An aspartate near the end of a helix, with a second aspartate beside it, marks this site on the target, a 4-oxalocrotonate tautomerase-like domain-containing protein from Gammaproteobacteria. The binder is a nanobody. All structures and effects here come from computational prediction and may not reflect real binding.

Target: MPVIRITLTGEQPTPSQYRDLQQETTRLMAEVMAKRPAVTVVLVQSLPAMAWSIGGSVLDGLQRGAQVEIMVTAGTNSAQEKAAMIDATYKMLDDSLGPLPEASYVVIHEIAADAWGYGGVTQQARQGLSAAL

Starting nanobody: QVQLVESGGGSVQAGGSLRLSCAASGSNFIISTMGWYRQAPGKQRELVAAIARRGFPVYADFVKGRFTISRDNAKNTVYLQMNSLKPEDTAVYYCKAKAYSVVPFSGIDSYWGQGTQVTVSS

The predicted pose of the binder on its target:
Amino acid sequence: MPVIRITLTGEQPTPSQYRDLQQETTRLMAEVMAKRPAVTVVLVQSLPAMAWSIGGSVLDGLQRGAQVEIMVTAGTNSAQEKAAMIDATYKMLDDSLGPLPEASYVVIHEIAADAWGYGGVTQQARQGLSAAL
Amino acid sequence: QVQLVESGGGSVQAGGSLRLSCAASGSNFIISTMGWYRQAPGKQRELVAAIARRGFPVYADFVKGRFTISRDNAKNTVYLQMNSLKPEDTAVYYCKAKAYSVVPFSGIDSYWGQGTQVTVSS
Repeated sequence: MPVIRITLTGEQPTPSQYRDLQQETTRLMAEVMAKRPAVTVVLVQSLPAMAWSIGGSVLDGLQRGAQVEIMVTAGTNSAQEKAAMIDATYKMLDDSLGPLPEASYVVIHEIAADAWGYGGVTQQARQGLSAAL
Repeated sequence: QVQLVESGGGSVQAGGSLRLSCAASGSNFIISTMGWYRQAPGKQRELVAAIARRGFPVYADFVKGRFTISRDNAKNTVYLQMNSLKPEDTAVYYCKAKAYSVVPFSGIDSYWGQGTQVTVSS
């Protein structure tokens, strides 16, 4: 159900850093957001260092920039779960990539159930077609 | 709370070596990033090296392979091996750690040691 995009800058992650980010993000989505691992997608991408600024200044070479966007179906997570996920995700990023700037964002996009899906089927159809009948 | 205890500072002749240690203590905390900063008289505090709990180390450009940071996660201890020391390396060296509680919603905090003097004579 969830799609997570991790955007980085700084030195290119090693293969073990990619695996660590992907595995830890999947675990957090299951434990904190109650999302099924089997359909959790984690994408990791990089930007050039000059493409990333905080306060109008490009990051120095000692800090890695990181940002996370989390897509979930609207109404499937509480405010407490979202706050816990934002907290846990920042800690996971710092554990794996640190030192990070404080201005490392975790954004949760809540998408209407009829506006996305996997396997060619909307989330609305997976959730409510049988229940609505 | 997390407490940091630094050791290993002192005086050495140029070209010499020192090894700094910093042990973090506390209960129910995970120590995330650990590192070393330095501050020379009249200058701003600057990062020397840092190492994430599960990541690779990063170094300031002025290190140029002379210093090596390492950590022992079982002991929550970070080390800085400083080789080929120069008089311009003279500074107070501070240990920094970022740490968080195992309890959710705890946030992440930074902790500093009291500093250890490193003096390199020409």

Numbering runs sequentially along each chain, without an antibody scheme. The aspartates are the target's Asp95 and Asp94. Every substitution is made in the nanobody, on the best design so far, called the template.

## Mutant 1: K98N/S101N

In CDR3, Lys98 forms a salt bridge with the target's Asp94, while Ser101 grazes its Lys91. As I read the prediction, K98N/S101N is a gain for binding, and it becomes the template. Asn98 hydrogen-bonds to Asp94, Asn101 stays peripheral, and the binder's Thr33 gains a backbone hydrogen bond to Asp94. The pair may seat the loops better, but neither substitution can be credited yet.

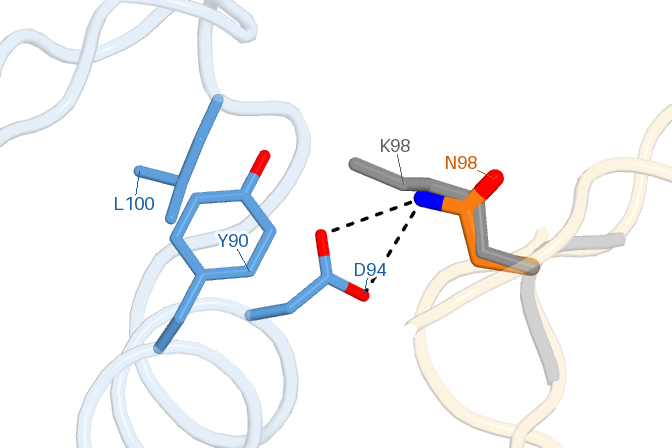
K98N, with the old side chain gray, the new one orange, and target Tyr90, Asp94 and Leu100 blue. Each close-up shows one of several predicted models, with close polar atoms joined by dashes; the discussion ignores those that don't recur across predictions.

## Mutant 2: T33V/P57Y

Thr33 in CDR1 hydrogen-bonds to the target's Asp94 and rests against its Gly98 and Pro99; Pro57 in CDR2 has no steady contact. T33V/P57Y is a large predicted loss. Valine keeps the packing but loses the hydrogen bonds, and neighboring Ser32 lets go of its bonds to target Asp95. The missing hydroxyl is a likely cause, though Tyr57, which finds no steady partner, may contribute.

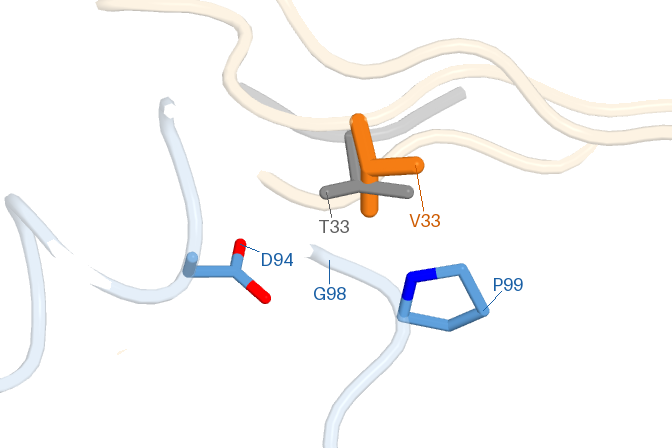
T33V beside target Asp94, Gly98 and Pro99.

## Mutant 3: R54E/Y100S

Arg54 in CDR2 forms salt bridges with the target's Asp20 and Glu24, and Tyr100 in CDR3 lies against its Lys91 and Asp95. This variant is predicted to bind far worse than the template. No reliable placement emerges. Glutamate would face like charges, and serine would give up the ring's packing.

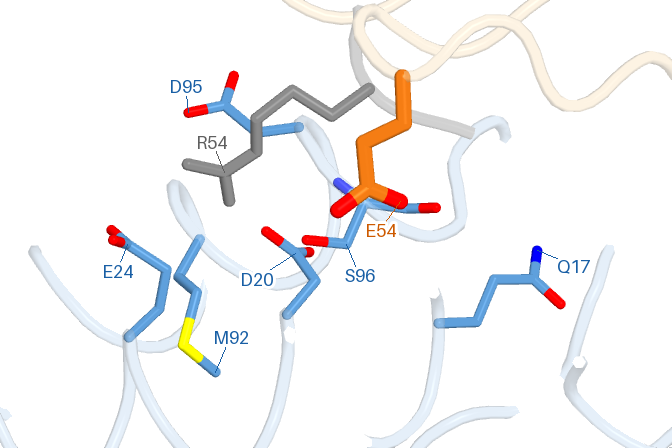
R54E laid onto the earlier pose, near target Asp20, Glu24 and Asp95.

## Mutant 4: S32Y/G107H

Ser32 in CDR1 hydrogen-bonds to both target Asp94 and Asp95, while the backbone of Gly107 in CDR3 bonds to target Asp87. With S32Y/G107H, modelled binding worsens sharply. The complex has no trustworthy arrangement, perhaps because rings crowd places that held tiny residues.

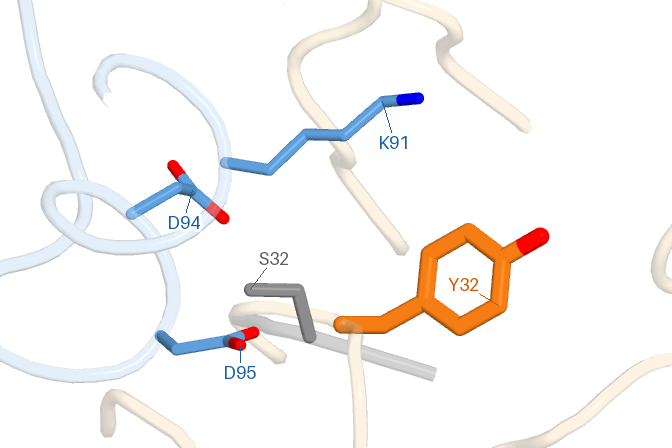
S32Y laid onto the earlier pose, near target Lys91, Asp94 and Asp95.

## Mutant 5: A52T/F105R

Ala52 in CDR2 nestles against the target's Ser96, Leu97 and Gly98; Phe105 in CDR3 covers its Ala83 and Ala84. The computed change in binding is a large decrease. Thr52 bonds to the backbone of target Asp95 and Arg105 pairs with target Asp87, but the binder's Arg54 loses target Glu24. The new bonds may come at the cost of the surrounding fit.

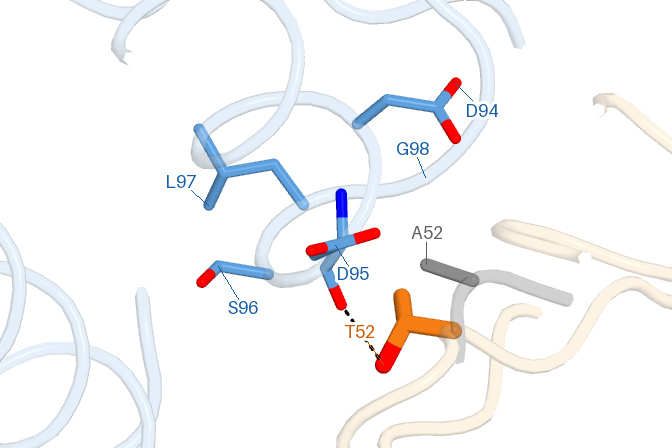
A52T beside the target stretch from Asp94 to Gly98.

## Mutant 6: F105Y

Besides covering the two alanines, Phe105 makes a backbone hydrogen bond to the target's Asp87. Predicted affinity after F105Y turns out about the same, and the template stays. Tyrosine retains only the contact with target Ala84, suggesting that the others matter little here.

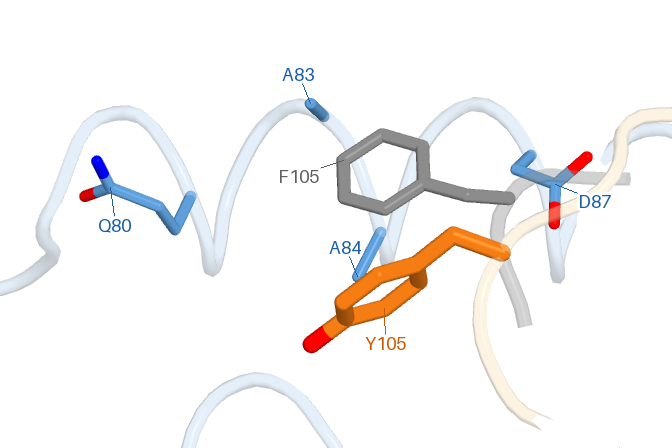
F105Y near target Gln80, Ala83, Ala84 and Asp87.

## Mutant 7: S32R

Ser32, bonded to the target's Asp94 and Asp95, now changes alone. I read S32R as a severe predicted loss. No dependable pose is found, although arginine's charge complements aspartate. Together with the tyrosine result, this suggests that the position needs a small side chain.

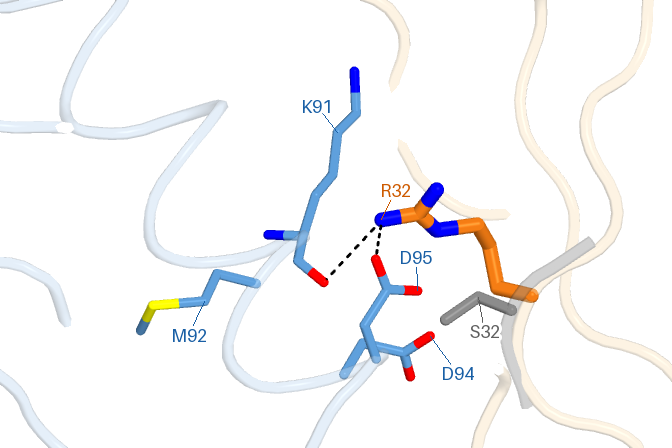
S32R near target Lys91, Asp94 and Asp95.

## Mutant 8: S106T

Ser106 in CDR3 hydrogen-bonds to the target's Lys91. S106T is a loss for modelled binding. Threonine keeps that bond, but the binder's Ala52 and Phe56 lose touch with target Gly98 and Thr14, respectively. The added methyl may nudge the whole nanobody.

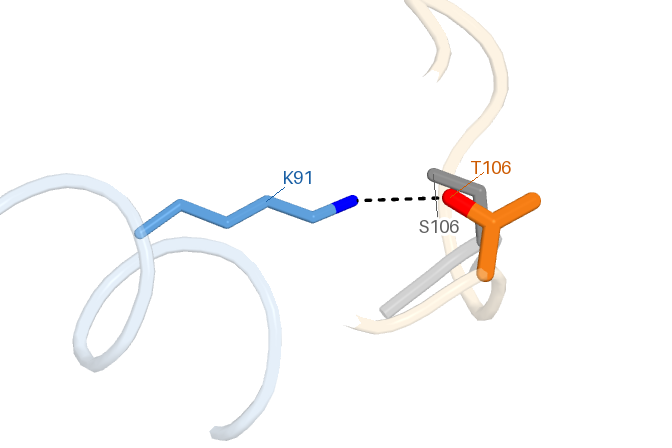
S106T beside target Lys91.

## Mutant 9: N101Q

Asn101 only brushes the target's Lys91. The N101Q variant is expected to bind about as well as the template, which is retained. Gln101 adds a backbone hydrogen bond to Lys91, apparently worth little at this edge of the interface.

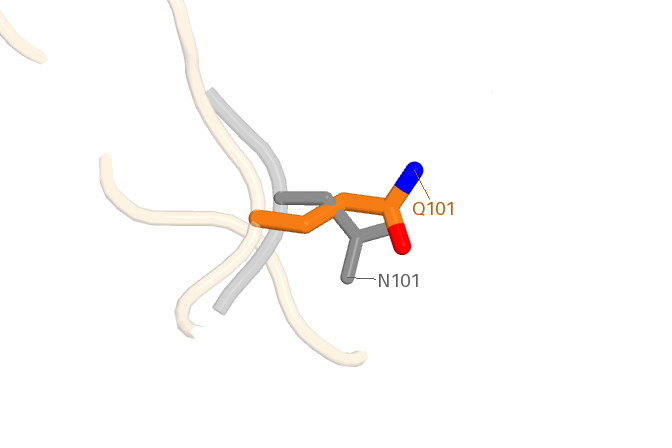
N101Q, with no target residue close enough to be drawn.

## Mutant 10: F56D/P57R

Phe56 in CDR2 leans on the target's Thr14 and Gln17, while Pro57 has no lasting partner. With F56D/P57R, predicted binding falls steeply. The nanobody cannot be placed with confidence. Trading the ring for an acid near target Asp20 could be responsible, as could losing proline's rigidity.

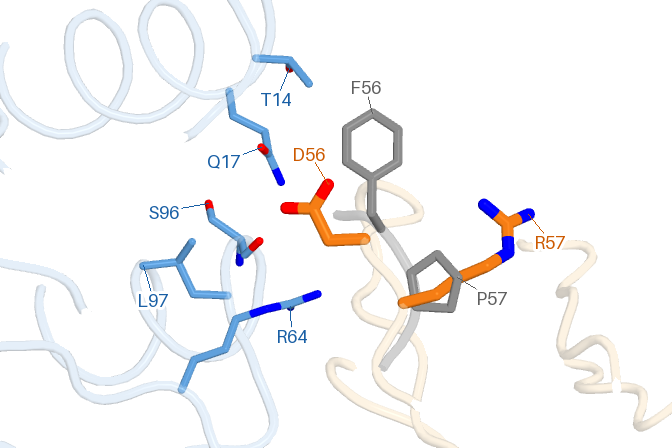
F56D/P57R laid onto the earlier pose, near target Thr14, Gln17 and Arg64.

## Mutant 11: R54T

Alongside its bridges to target Asp20 and Glu24, Arg54 bonds to target Ser96 and, backbone to backbone, to Asp95. The computed effect of R54T is a large drop in binding. The nanobody adopts a different pose, with Thr54 skimming target Ala34. A short, neutral residue apparently cannot hold CDR2 on the acidic patch.

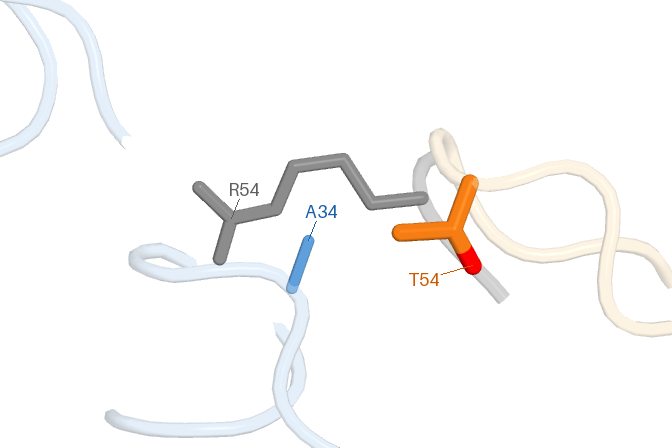
R54T near target Ala34, with the old binder laid onto the new pose.

## Mutant 12: F56N/I108G

Phe56 contacts the target's Thr14 and Gln17, and Ile108 in CDR3 fits against its Tyr90, Lys91 and Asp94. Modelled affinity after F56N/I108G turns out much lower. Both replacements only graze the target, and the binder's Arg54 loses target Glu24. Lost nonpolar packing probably explains this, though the two shares cannot be separated.

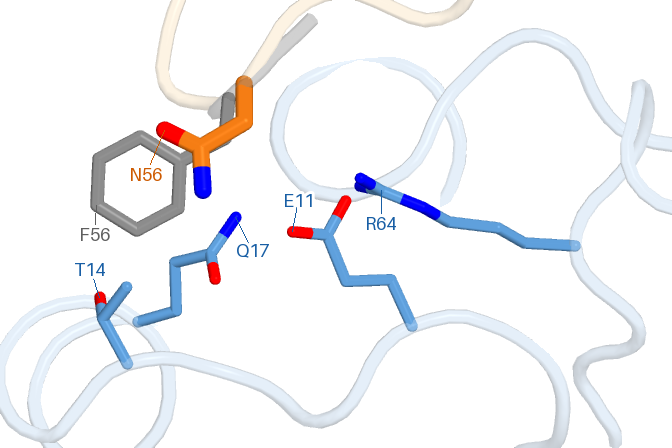
F56N near target Glu11, Thr14, Gln17 and Arg64.

## Mutant 13: R54K

Arg54 spans the target's Asp20 and Glu24 and also bonds to its Asp95 and Ser96. To my eye, the prediction makes R54K a gain, and it becomes the template. Lysine keeps only the Asp20 bridge and the Asp95 backbone bond, while the binder's Phe56 moves from target Thr14 toward Arg64. Positive charge seems to be the requirement, and the slimmer side chain may let the loop settle.

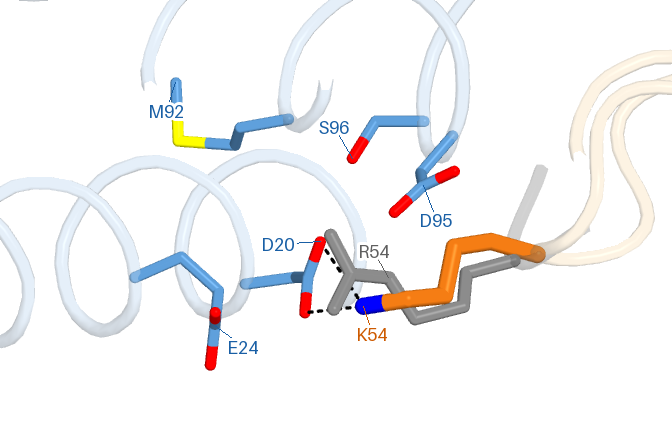
R54K among target Asp20, Glu24, Asp95 and Ser96.

## Mutant 14: T33S/Y59I

Thr33 bonds to the target's Asp94, whereas Tyr59 in CDR2 just reaches its Leu62. T33S/Y59I is roughly neutral for predicted binding and is not carried forward. Ser33 still bonds to Asp94 and packs against target Gly98 and Pro99, and Ile59 remains marginal. Set beside the valine mutant, this suggests that the hydroxyl matters more than the methyl.

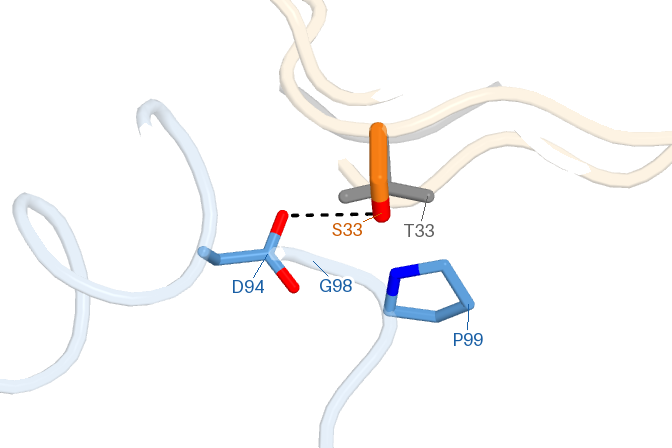
T33S beside target Asp94, Gly98 and Pro99.

## Mutant 15: N98K

Asn98 hydrogen-bonds to the target's Asp94, and N98K restores the starting residue. The variant is predicted to bind worse than the template. Lysine regains its salt bridge and bonds to target Tyr90, so the contacts do not explain the loss. The result does support a role for Asn98 in the first mutant's gain.

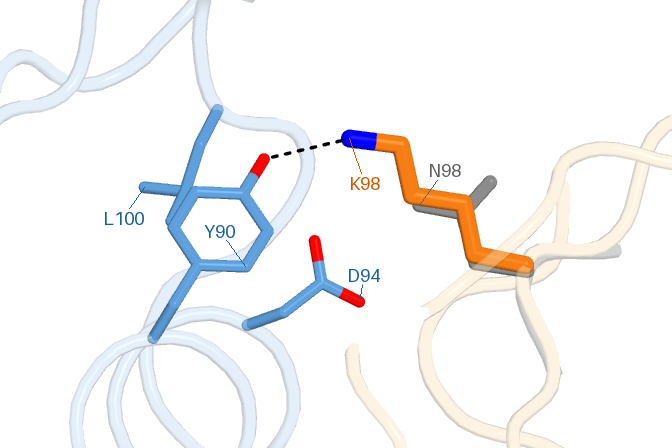
N98K near target Tyr90, Asp94 and Leu100.

## Mutant 16: F56Y/V58L

Phe56 now rests on the target's Glu11, Gln17 and Arg64, and Val58 in CDR2 on its Pro99. With F56Y/V58L, computed binding holds about level, so the template stands. Tyr56 shifts to hydrogen-bond with target Ser16 and Asp20, while Leu58 meets target Glu11. The new contacts seem to offset those given up.

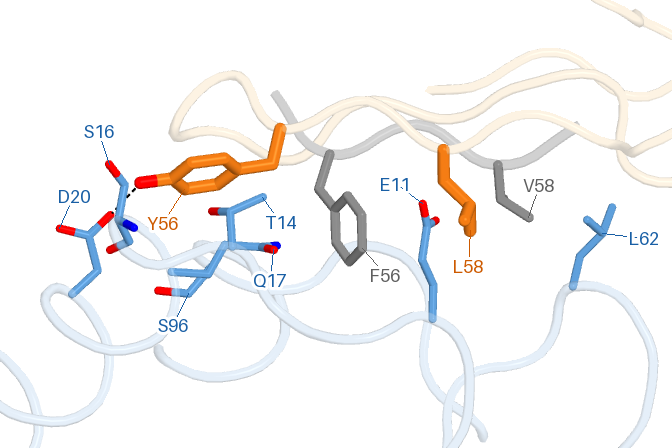
F56Y/V58L near target Glu11, Ser16, Gln17, Asp20 and Leu62.

## Mutant 17: K54Y/F56D

Lys54 pairs with the target's Asp20, and Phe56 lies against its Glu11, Gln17 and Arg64. The predicted change in binding is a steep decrease. The nanobody takes another pose, with Tyr54 against the target around Ala34 and Asp56 paired with target Arg36. Without its positive charge and with an added acid, CDR2 probably no longer suits the original patch.

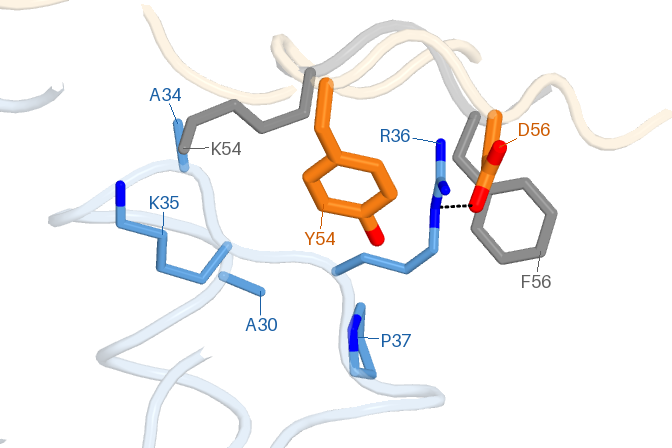
K54Y/F56D near target Ala30, Ala34, Lys35, Arg36 and Pro37, with the old binder laid onto the new pose.

## Mutant 18: F105G

Phe105 lies over the target's Gln80, Ala83 and Ala84, with its backbone bonded to target Asp87. Expected affinity after F105G turns out higher, making this the template. Glycine keeps the backbone bond, and the binder's Asn98 gains packing against target Asp94. The ring appears dispensable, and added flexibility may help CDR3 fit.

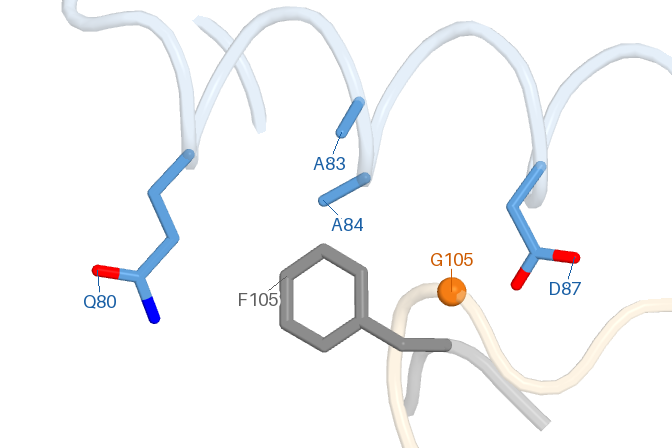
F105G near target Gln80, Ala83, Ala84 and Asp87.

## What the predictions favor

The best design carries R54K/K98N/S101N/F105G. It is predicted to bind far better than the start, with a confidently modelled interface.

Final nanobody: QVQLVESGGGSVQAGGSLRLSCAASGSNFIISTMGWYRQAPGKQRELVAAIARKGFPVYADFVKGRFTISRDNAKNTVYLQMNSLKPEDTAVYYCKANAYNVVPGSGIDSYWGQGTQVTVSS

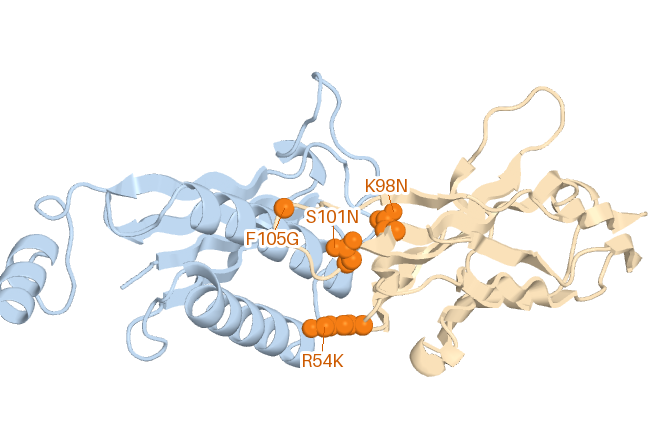
The final complex, with the target pale blue, the binder pale orange, and side chains that differ from the start as orange spheres.

The target's Asp94 and Asp95 form the center of the interface. Against them, the predictions favor compact hydrogen-bonding residues in the binder: serine at 32, threonine or serine at 33, and asparagine over lysine at 98. Binder position 54 needs a positive charge facing target Asp20, preferably lysine.

Around this center, the favored binder keeps an aromatic ring at 56, alanine at 52, and Tyr100 and Ile108 against the target helix, although these were only changed in pairs. Arg53, never varied, forms a salt bridge with target Asp95. In CDR3, glycine does best at 105, and serine beats threonine at 106.

The predictions argue against bulk at binder position 32, a neutral or acidic residue at 54, and, less certainly, removing the hydroxyl at 33 or the ring at 56. They also caution against adding a salt bridge for its own sake, since fit appears to matter as much as charge beside these aspartates.